Q: The target is a helix-hairpin-helix DNA-binding motif class 1 domain-containing protein from Gammaproteobacteria: MKQLLTCLMFALSLVLAPTAWSADDSATPEAAQAQTIQVNINTADAKTLAEKLEGVGPSKAAAIIEYRDDHGAFRAPDDLIKVKGIGSATLKKNRDRIKV

The starting binder is a nanobody: EVQLVESGGGLVQPGGSLRLSCAASGFEFFFYFMSWVRQAPGKGLEWIGRINLLGKTYYNPSLKSLVTISRDNSKNTLYLQMNSLRAEDTATYYCARAPGTGSPASIGIEGFEYWGQGTTVTVSS

Where on the target is the site?

A: It covers a loop from Thr43 to Asp45 and helical residues between Ala46 and Asp70. Ala46, Ala50, Pro58, Ala62 and Ile65 offer nonpolar surface, while Glu66, Asp69 and Asp70 form an acidic stretch. Numbering runs sequentially along each chain, without an antibody scheme. All structures and outcomes here are computed predictions, untested by experiment.

Q: The first round tries Y58G in the binder's CDR2. What does Tyr58 touch, and what happens without it?

A: The starting design has no reliable placement on the target, so its contacts are unknown. The variant is expected to be a weaker binder. It cannot be placed either, which leaves the cause open.

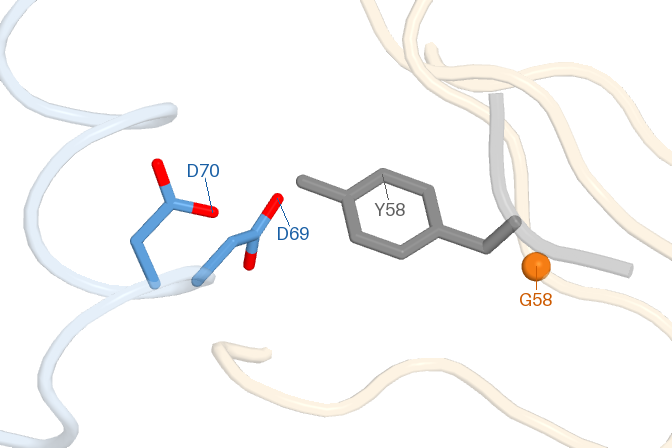
Y58G near target Asp69 and Asp70, with the old side chain in gray, the new residue in orange and target residues in blue. Dashes in these pictures mark polar contacts in a single prediction; some don't hold up in repeat predictions, and the text doesn't count them.

Q: What about F31S, in CDR1?

A: Phe31 has no known partners in the starting design. Serine brings a predicted loss, with the pose still uncertain. Giving up a large nonpolar ring may be the cost.

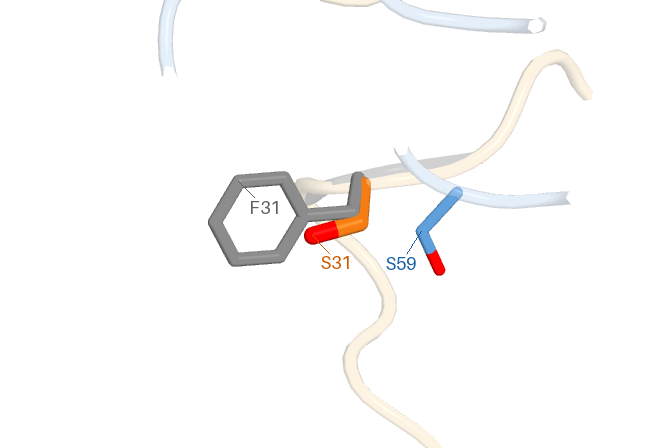
F31S near target Ser59, with the old binder laid onto the new pose.

Q: And F31I, which keeps that position nonpolar?

A: This too is expected to be a weaker binder than the start. There are no dependable contacts to read, but it suggests that nonpolar character alone cannot replace the ring.

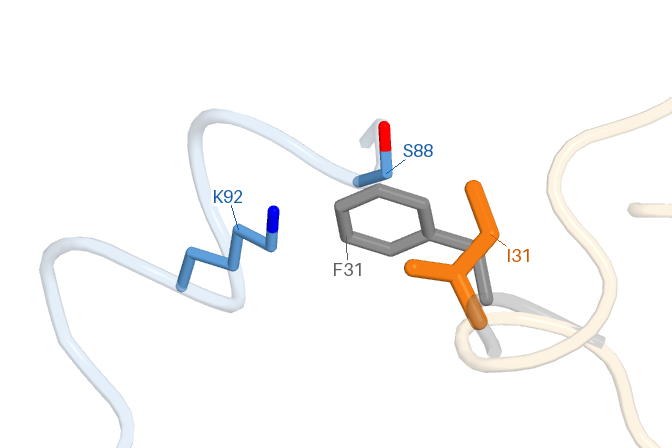
F31I near target Ser88 and Lys92, with the old binder overlaid on the new pose.

Q: L54V shortens a side chain in CDR2. Does that matter?

A: Leu54's contacts are likewise unknown, and predicted binding is about unchanged. With neither version settled on the target, this says little about valine's fit. The start remains the running best.

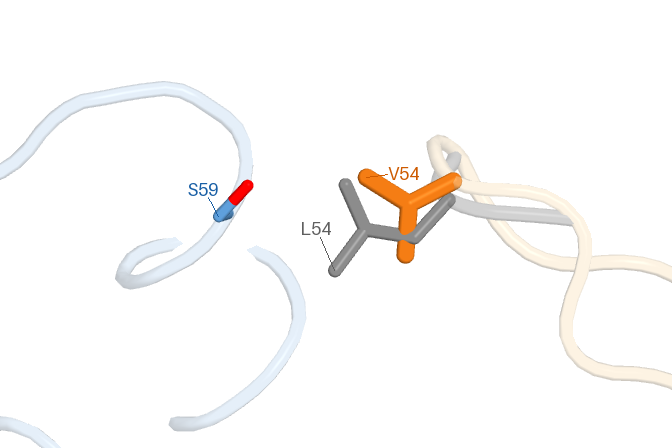
L54V near target Ser59, with the old binder superimposed on the new pose.

Q: How does S103G, in CDR3, fare?

A: Ser103 has no assignable contacts. Glycine gives a predicted gain and becomes part of the running best. The binder now takes a defined pose, with the Gly103 backbone hydrogen-bonded to target Asp69. Glycine allows backbone angles that other residues disfavor, which may let the loop turn toward the acidic stretch.

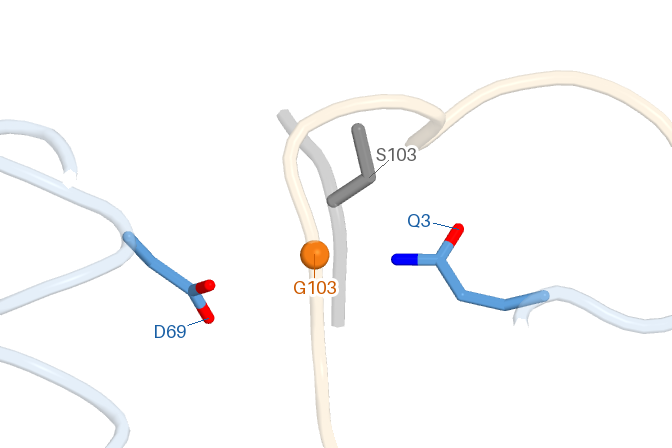
S103G with target Gln3 and Asp69, the old binder laid onto the new pose.

Q: What does G102S do, next door?

A: Gly102 only grazes target Ile65 and Asp69. With serine, the design is expected to be a weaker binder, and its placement becomes uncertain again. The loop probably needs glycine's flexibility or small size here.

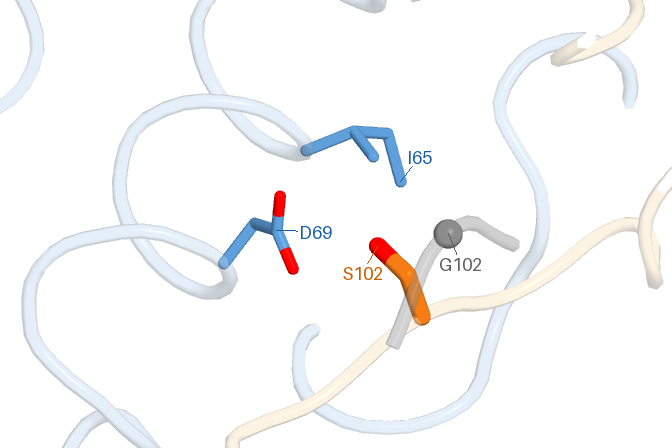
G102S beside target Ile65 and Asp69.

Q: And P99E, earlier in CDR3?

A: Pro99 makes no consistent contact with the target. The substitution is a predicted loss and leaves no reliable pose. Proline restricts the backbone, so it may help by holding the loop in shape.

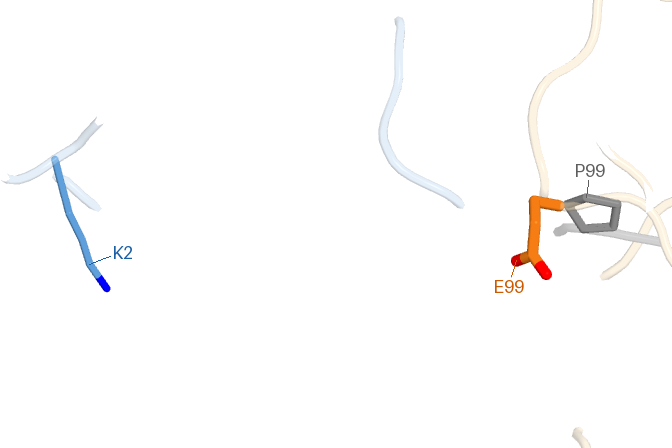
P99E with target Lys2.

Q: This round retries F31I, now alongside Gly103. What happens?

A: In the running best, Phe31 rests against target Ala46, Lys47, Ala50 and Pro58. Isoleucine again means a predicted loss, and the pose is no longer defined. A compact, branched side chain probably cannot span that patch as a flat ring does.

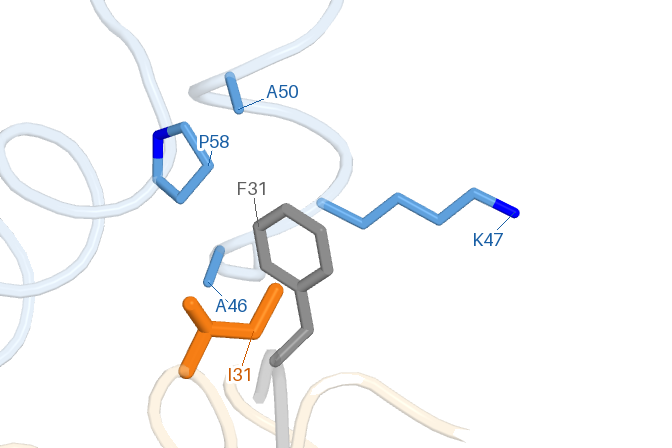
F31I among target Ala46, Lys47, Ala50 and Pro58.

Q: E113D keeps a CDR3 charge but trims one carbon. What is the effect?

A: Glu113 has no lasting partner on the target, yet the variant is expected to be a much stronger binder and becomes the running best. Asp113 has no such partner either. Elsewhere, binder Phe30 now meets target Ala62, binder Arg50 forms a salt bridge with target Asp69, and binder Asn52 hydrogen-bonds to target Glu66. The effect looks indirect, perhaps through how the base of CDR3 positions the loops.

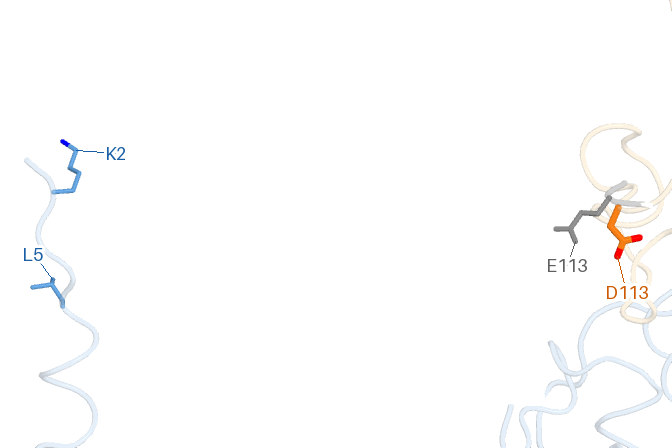
E113D with target Lys2 and Leu5.

Q: What about K56H, in CDR2?

A: Lys56 forms a salt bridge with target Asp70. Predicted binding stays about level, so the running best keeps lysine. His56 lies against target Glu66 and hydrogen-bonds to it, and binder Leu54 also reaches that glutamate, while binder Tyr58 loses its hydrogen bonds to target Asp69 and Asp70. The new and lost contacts plausibly cancel.

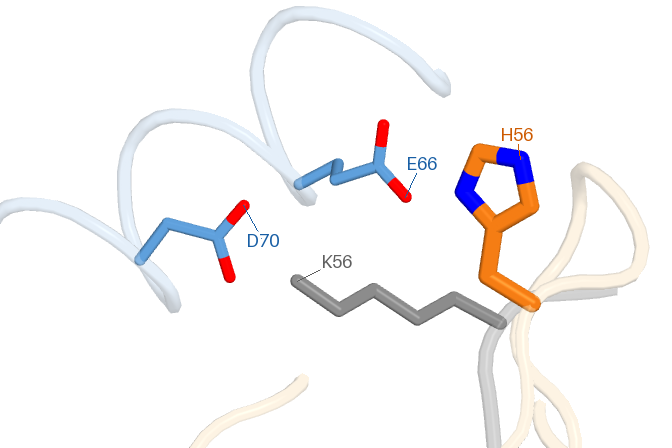
K56H beside target Glu66 and Asp70.

Q: F30Y adds a hydroxyl to a CDR1 ring. How does it compare?

A: Phe30 sits on target Pro58 and Ala62. Tyrosine causes a large predicted loss. It keeps the proline contact but leaves the alanine, and binder Tyr58 loses its hydrogen bond to target Asp69. This nonpolar spot may offer the hydroxyl neither room nor a partner.

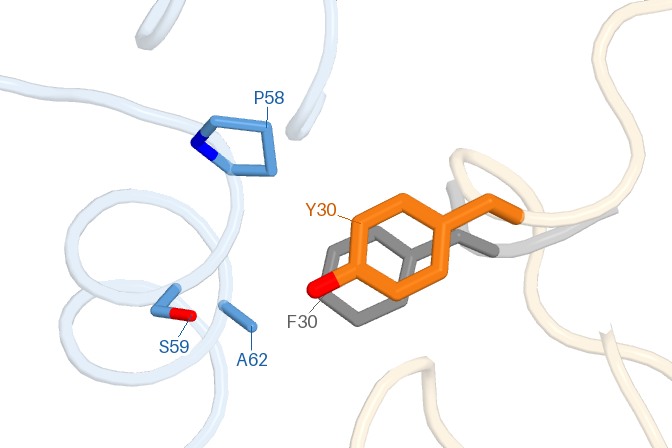
F30Y with target Pro58, Ser59 and Ala62.

Q: And F112L, near the end of CDR3?

A: Phe112 does not steadily touch the target. Leucine yields a predicted gain and is carried forward with Gly103 and Asp113. It also stays off the interface, and binder Tyr58 loses its hydrogen bonds to target Asp69 and Asp70, so the contacts do not explain the result. Packing within the nanobody may be responsible.

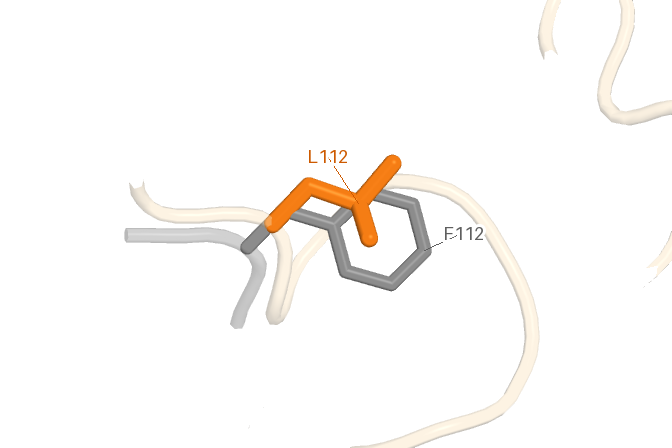
F112L, with no target residue close enough to be drawn.

Q: What does T101Q do to CDR3?

A: Thr101 leans on target Asp45 and makes a backbone hydrogen bond to target Arg68. The glutamine version is expected to be a weaker binder, although those contacts persist. They give no explanation, but threonine's short, branched side chain may keep the loop better ordered.

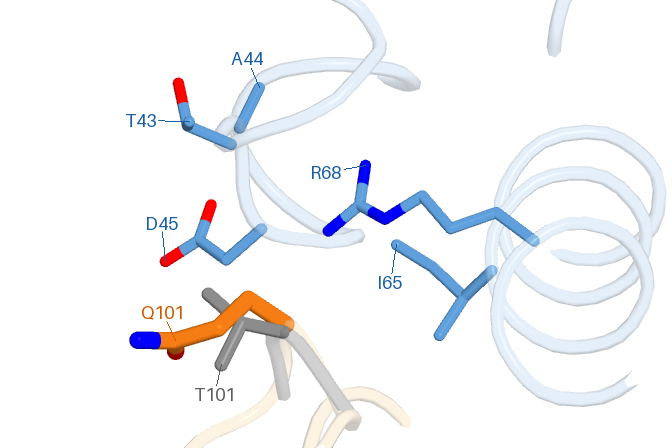
T101Q with target Thr43, Ala44, Asp45, Ile65 and Arg68.

Q: How does F31Y turn out?

A: Phe31 still covers target Ala46, Lys47, Ala50 and Pro58. Tyrosine is predicted to bind about equally well, and the running best keeps phenylalanine. Tyr31 covers the same residues. Taken with the serine and isoleucine rounds, this suggests that the aromatic ring is what counts.

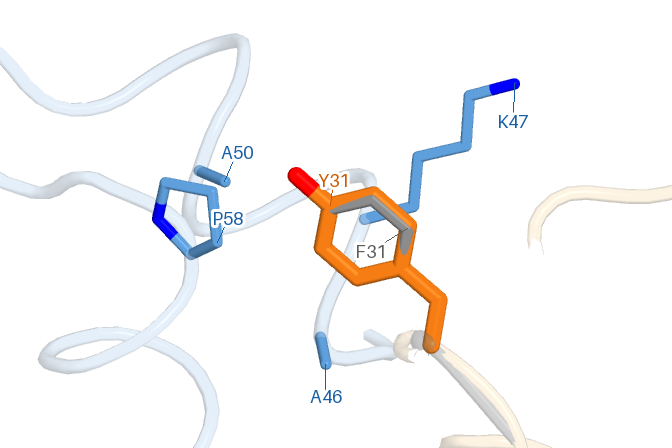
F31Y against target Ala46, Lys47, Ala50 and Pro58.

Q: And F30L, which swaps the neighboring ring for an aliphatic side chain?

A: Phe30 spans target Pro58 and Ala62, and replacing it is a predicted loss. Leu30 touches only the proline. Since tyrosine also gives up the alanine, this position seems to need both phenylalanine's reach and its nonpolar tip.

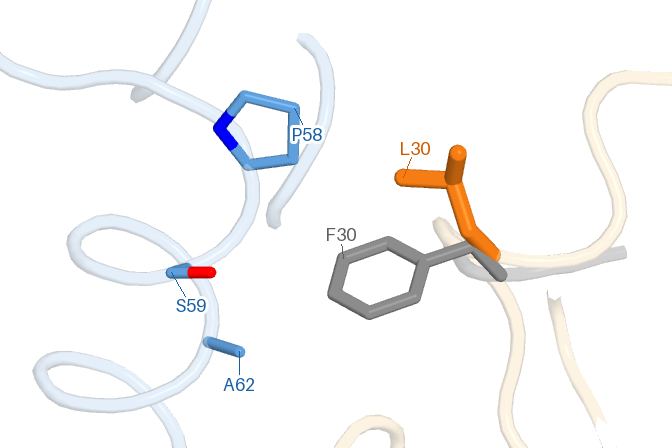
F30L with target Pro58, Ser59 and Ala62.

Q: G102Y puts a ring into CDR3. What follows?

A: Gly102 lightly brushes target Ile65 and Asp69. This variant is expected to be a much weaker binder. Tyr102 only skims Asp69, and the pose shifts. Binder Phe33 and Pro104 now meet target Asp69, and binder Tyr58 hydrogen-bonds to target Asp70. However, binder Asn52, Gly100 and Thr101 lose their hydrogen bonds to target Glu66, Ala46 and Arg68, respectively. As with serine, a side chain here probably keeps the loop from seating properly.

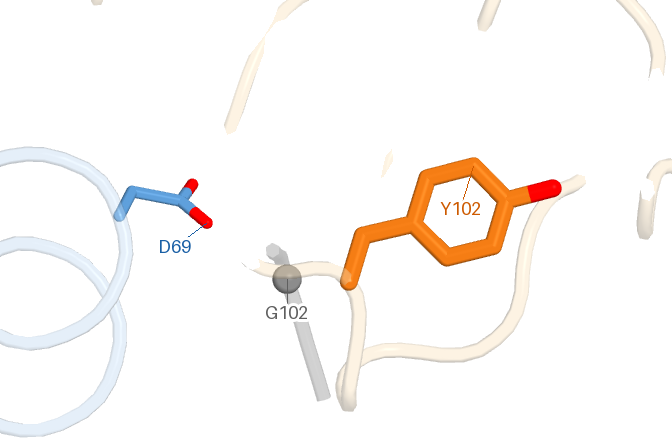
G102Y near target Asp69, with the old binder overlaid on the new pose.

Q: L54I just moves a branch point. Does it register?

A: Leu54 rests on target Ala62. Isoleucine brings a large predicted loss. It makes only glancing contact with target Ala62 and Glu66, and although binder Leu53 picks up target Ala46, binder Asn52 loses its hydrogen bond to target Glu66. Branching next to the backbone may disturb how CDR2 sits. Valine branches the same way and is neutral, but in a design with no settled pose to disturb.

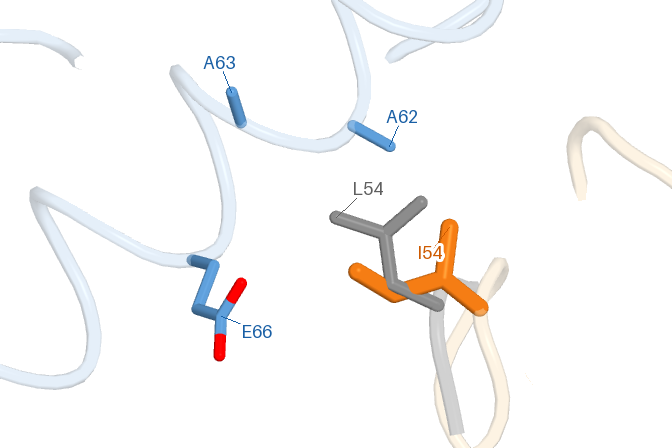
L54I beside target Ala62, Ala63 and Glu66.

Q: What about a larger residue there, with L54W?

A: Compared with Leu54 on target Ala62, tryptophan is expected to make a far weaker binder. It does touch more of the target, lying across Ser59, Ala62, Ala63 and Glu66, so contact alone does not account for the outcome. Its bulk may fit awkwardly against the helix.

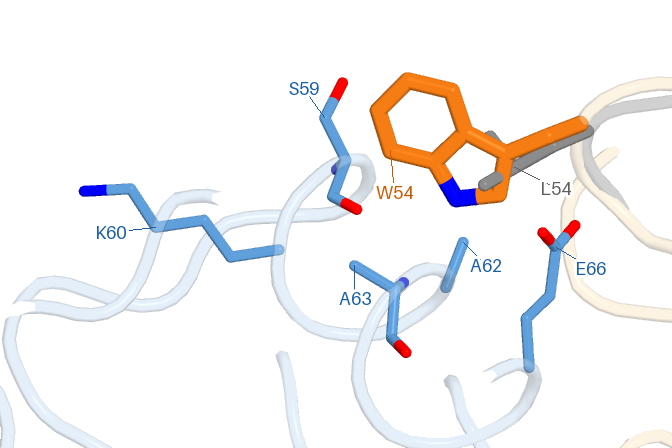
L54W with target Ser59, Lys60, Ala62, Ala63 and Glu66.

Q: Which design is best overall?

A: The one carrying S103G, E113D and F112L. It has a confidently modelled interface and is expected to be a much stronger binder than the start. Its sequence is: EVQLVESGGGLVQPGGSLRLSCAASGFEFFFYFMSWVRQAPGKGLEWIGRINLLGKTYYNPSLKSLVTISRDNSKNTLYLQMNSLRAEDTATYYCARAPGTGGPASIGIEGLDYWGQGTTVTVSS

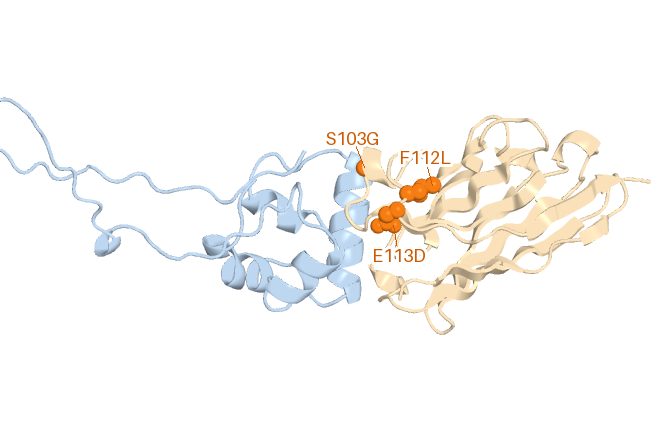
The whole final complex, with the target pale blue, the binder pale orange and the side chains that differ from the start as orange spheres.

Q: So what does this target want from a binder?

A: The predictions favor well-fitted nonpolar side chains on the helices. Binder Phe30 covers target Pro58 and Ala62, while phenylalanine or tyrosine at binder position 31 covers target Ala46, Lys47, Ala50 and Pro58. Binder Phe33 meets target Ile65, and binder Leu53 and Leu54 share target Ala62.

The favored design also gives the target's charges partners. Salt bridges join binder Glu28, Arg50 and Lys56 to target Lys47, Asp69 and Asp70, respectively, and binder Asn52 hydrogen-bonds to target Glu66. Of these binder residues only Lys56 is varied, and histidine does about as well.

In CDR3, the predictions favor small residues that bring the backbone close, with Gly100, Thr101 and Gly103 hydrogen-bonding to target Ala46, Arg68 and Asp69. The binder's Pro99, Leu112 and Asp113 are preferred too, apparently for indirect reasons.

They argue against serine or tyrosine at binder position 102, glutamine at 101, glutamate at 99, a nonaromatic residue at 31, tyrosine or leucine at 30, and isoleucine or tryptophan at 54. On this surface, side-chain shape and a well-seated CDR3 appear to matter more than added bulk.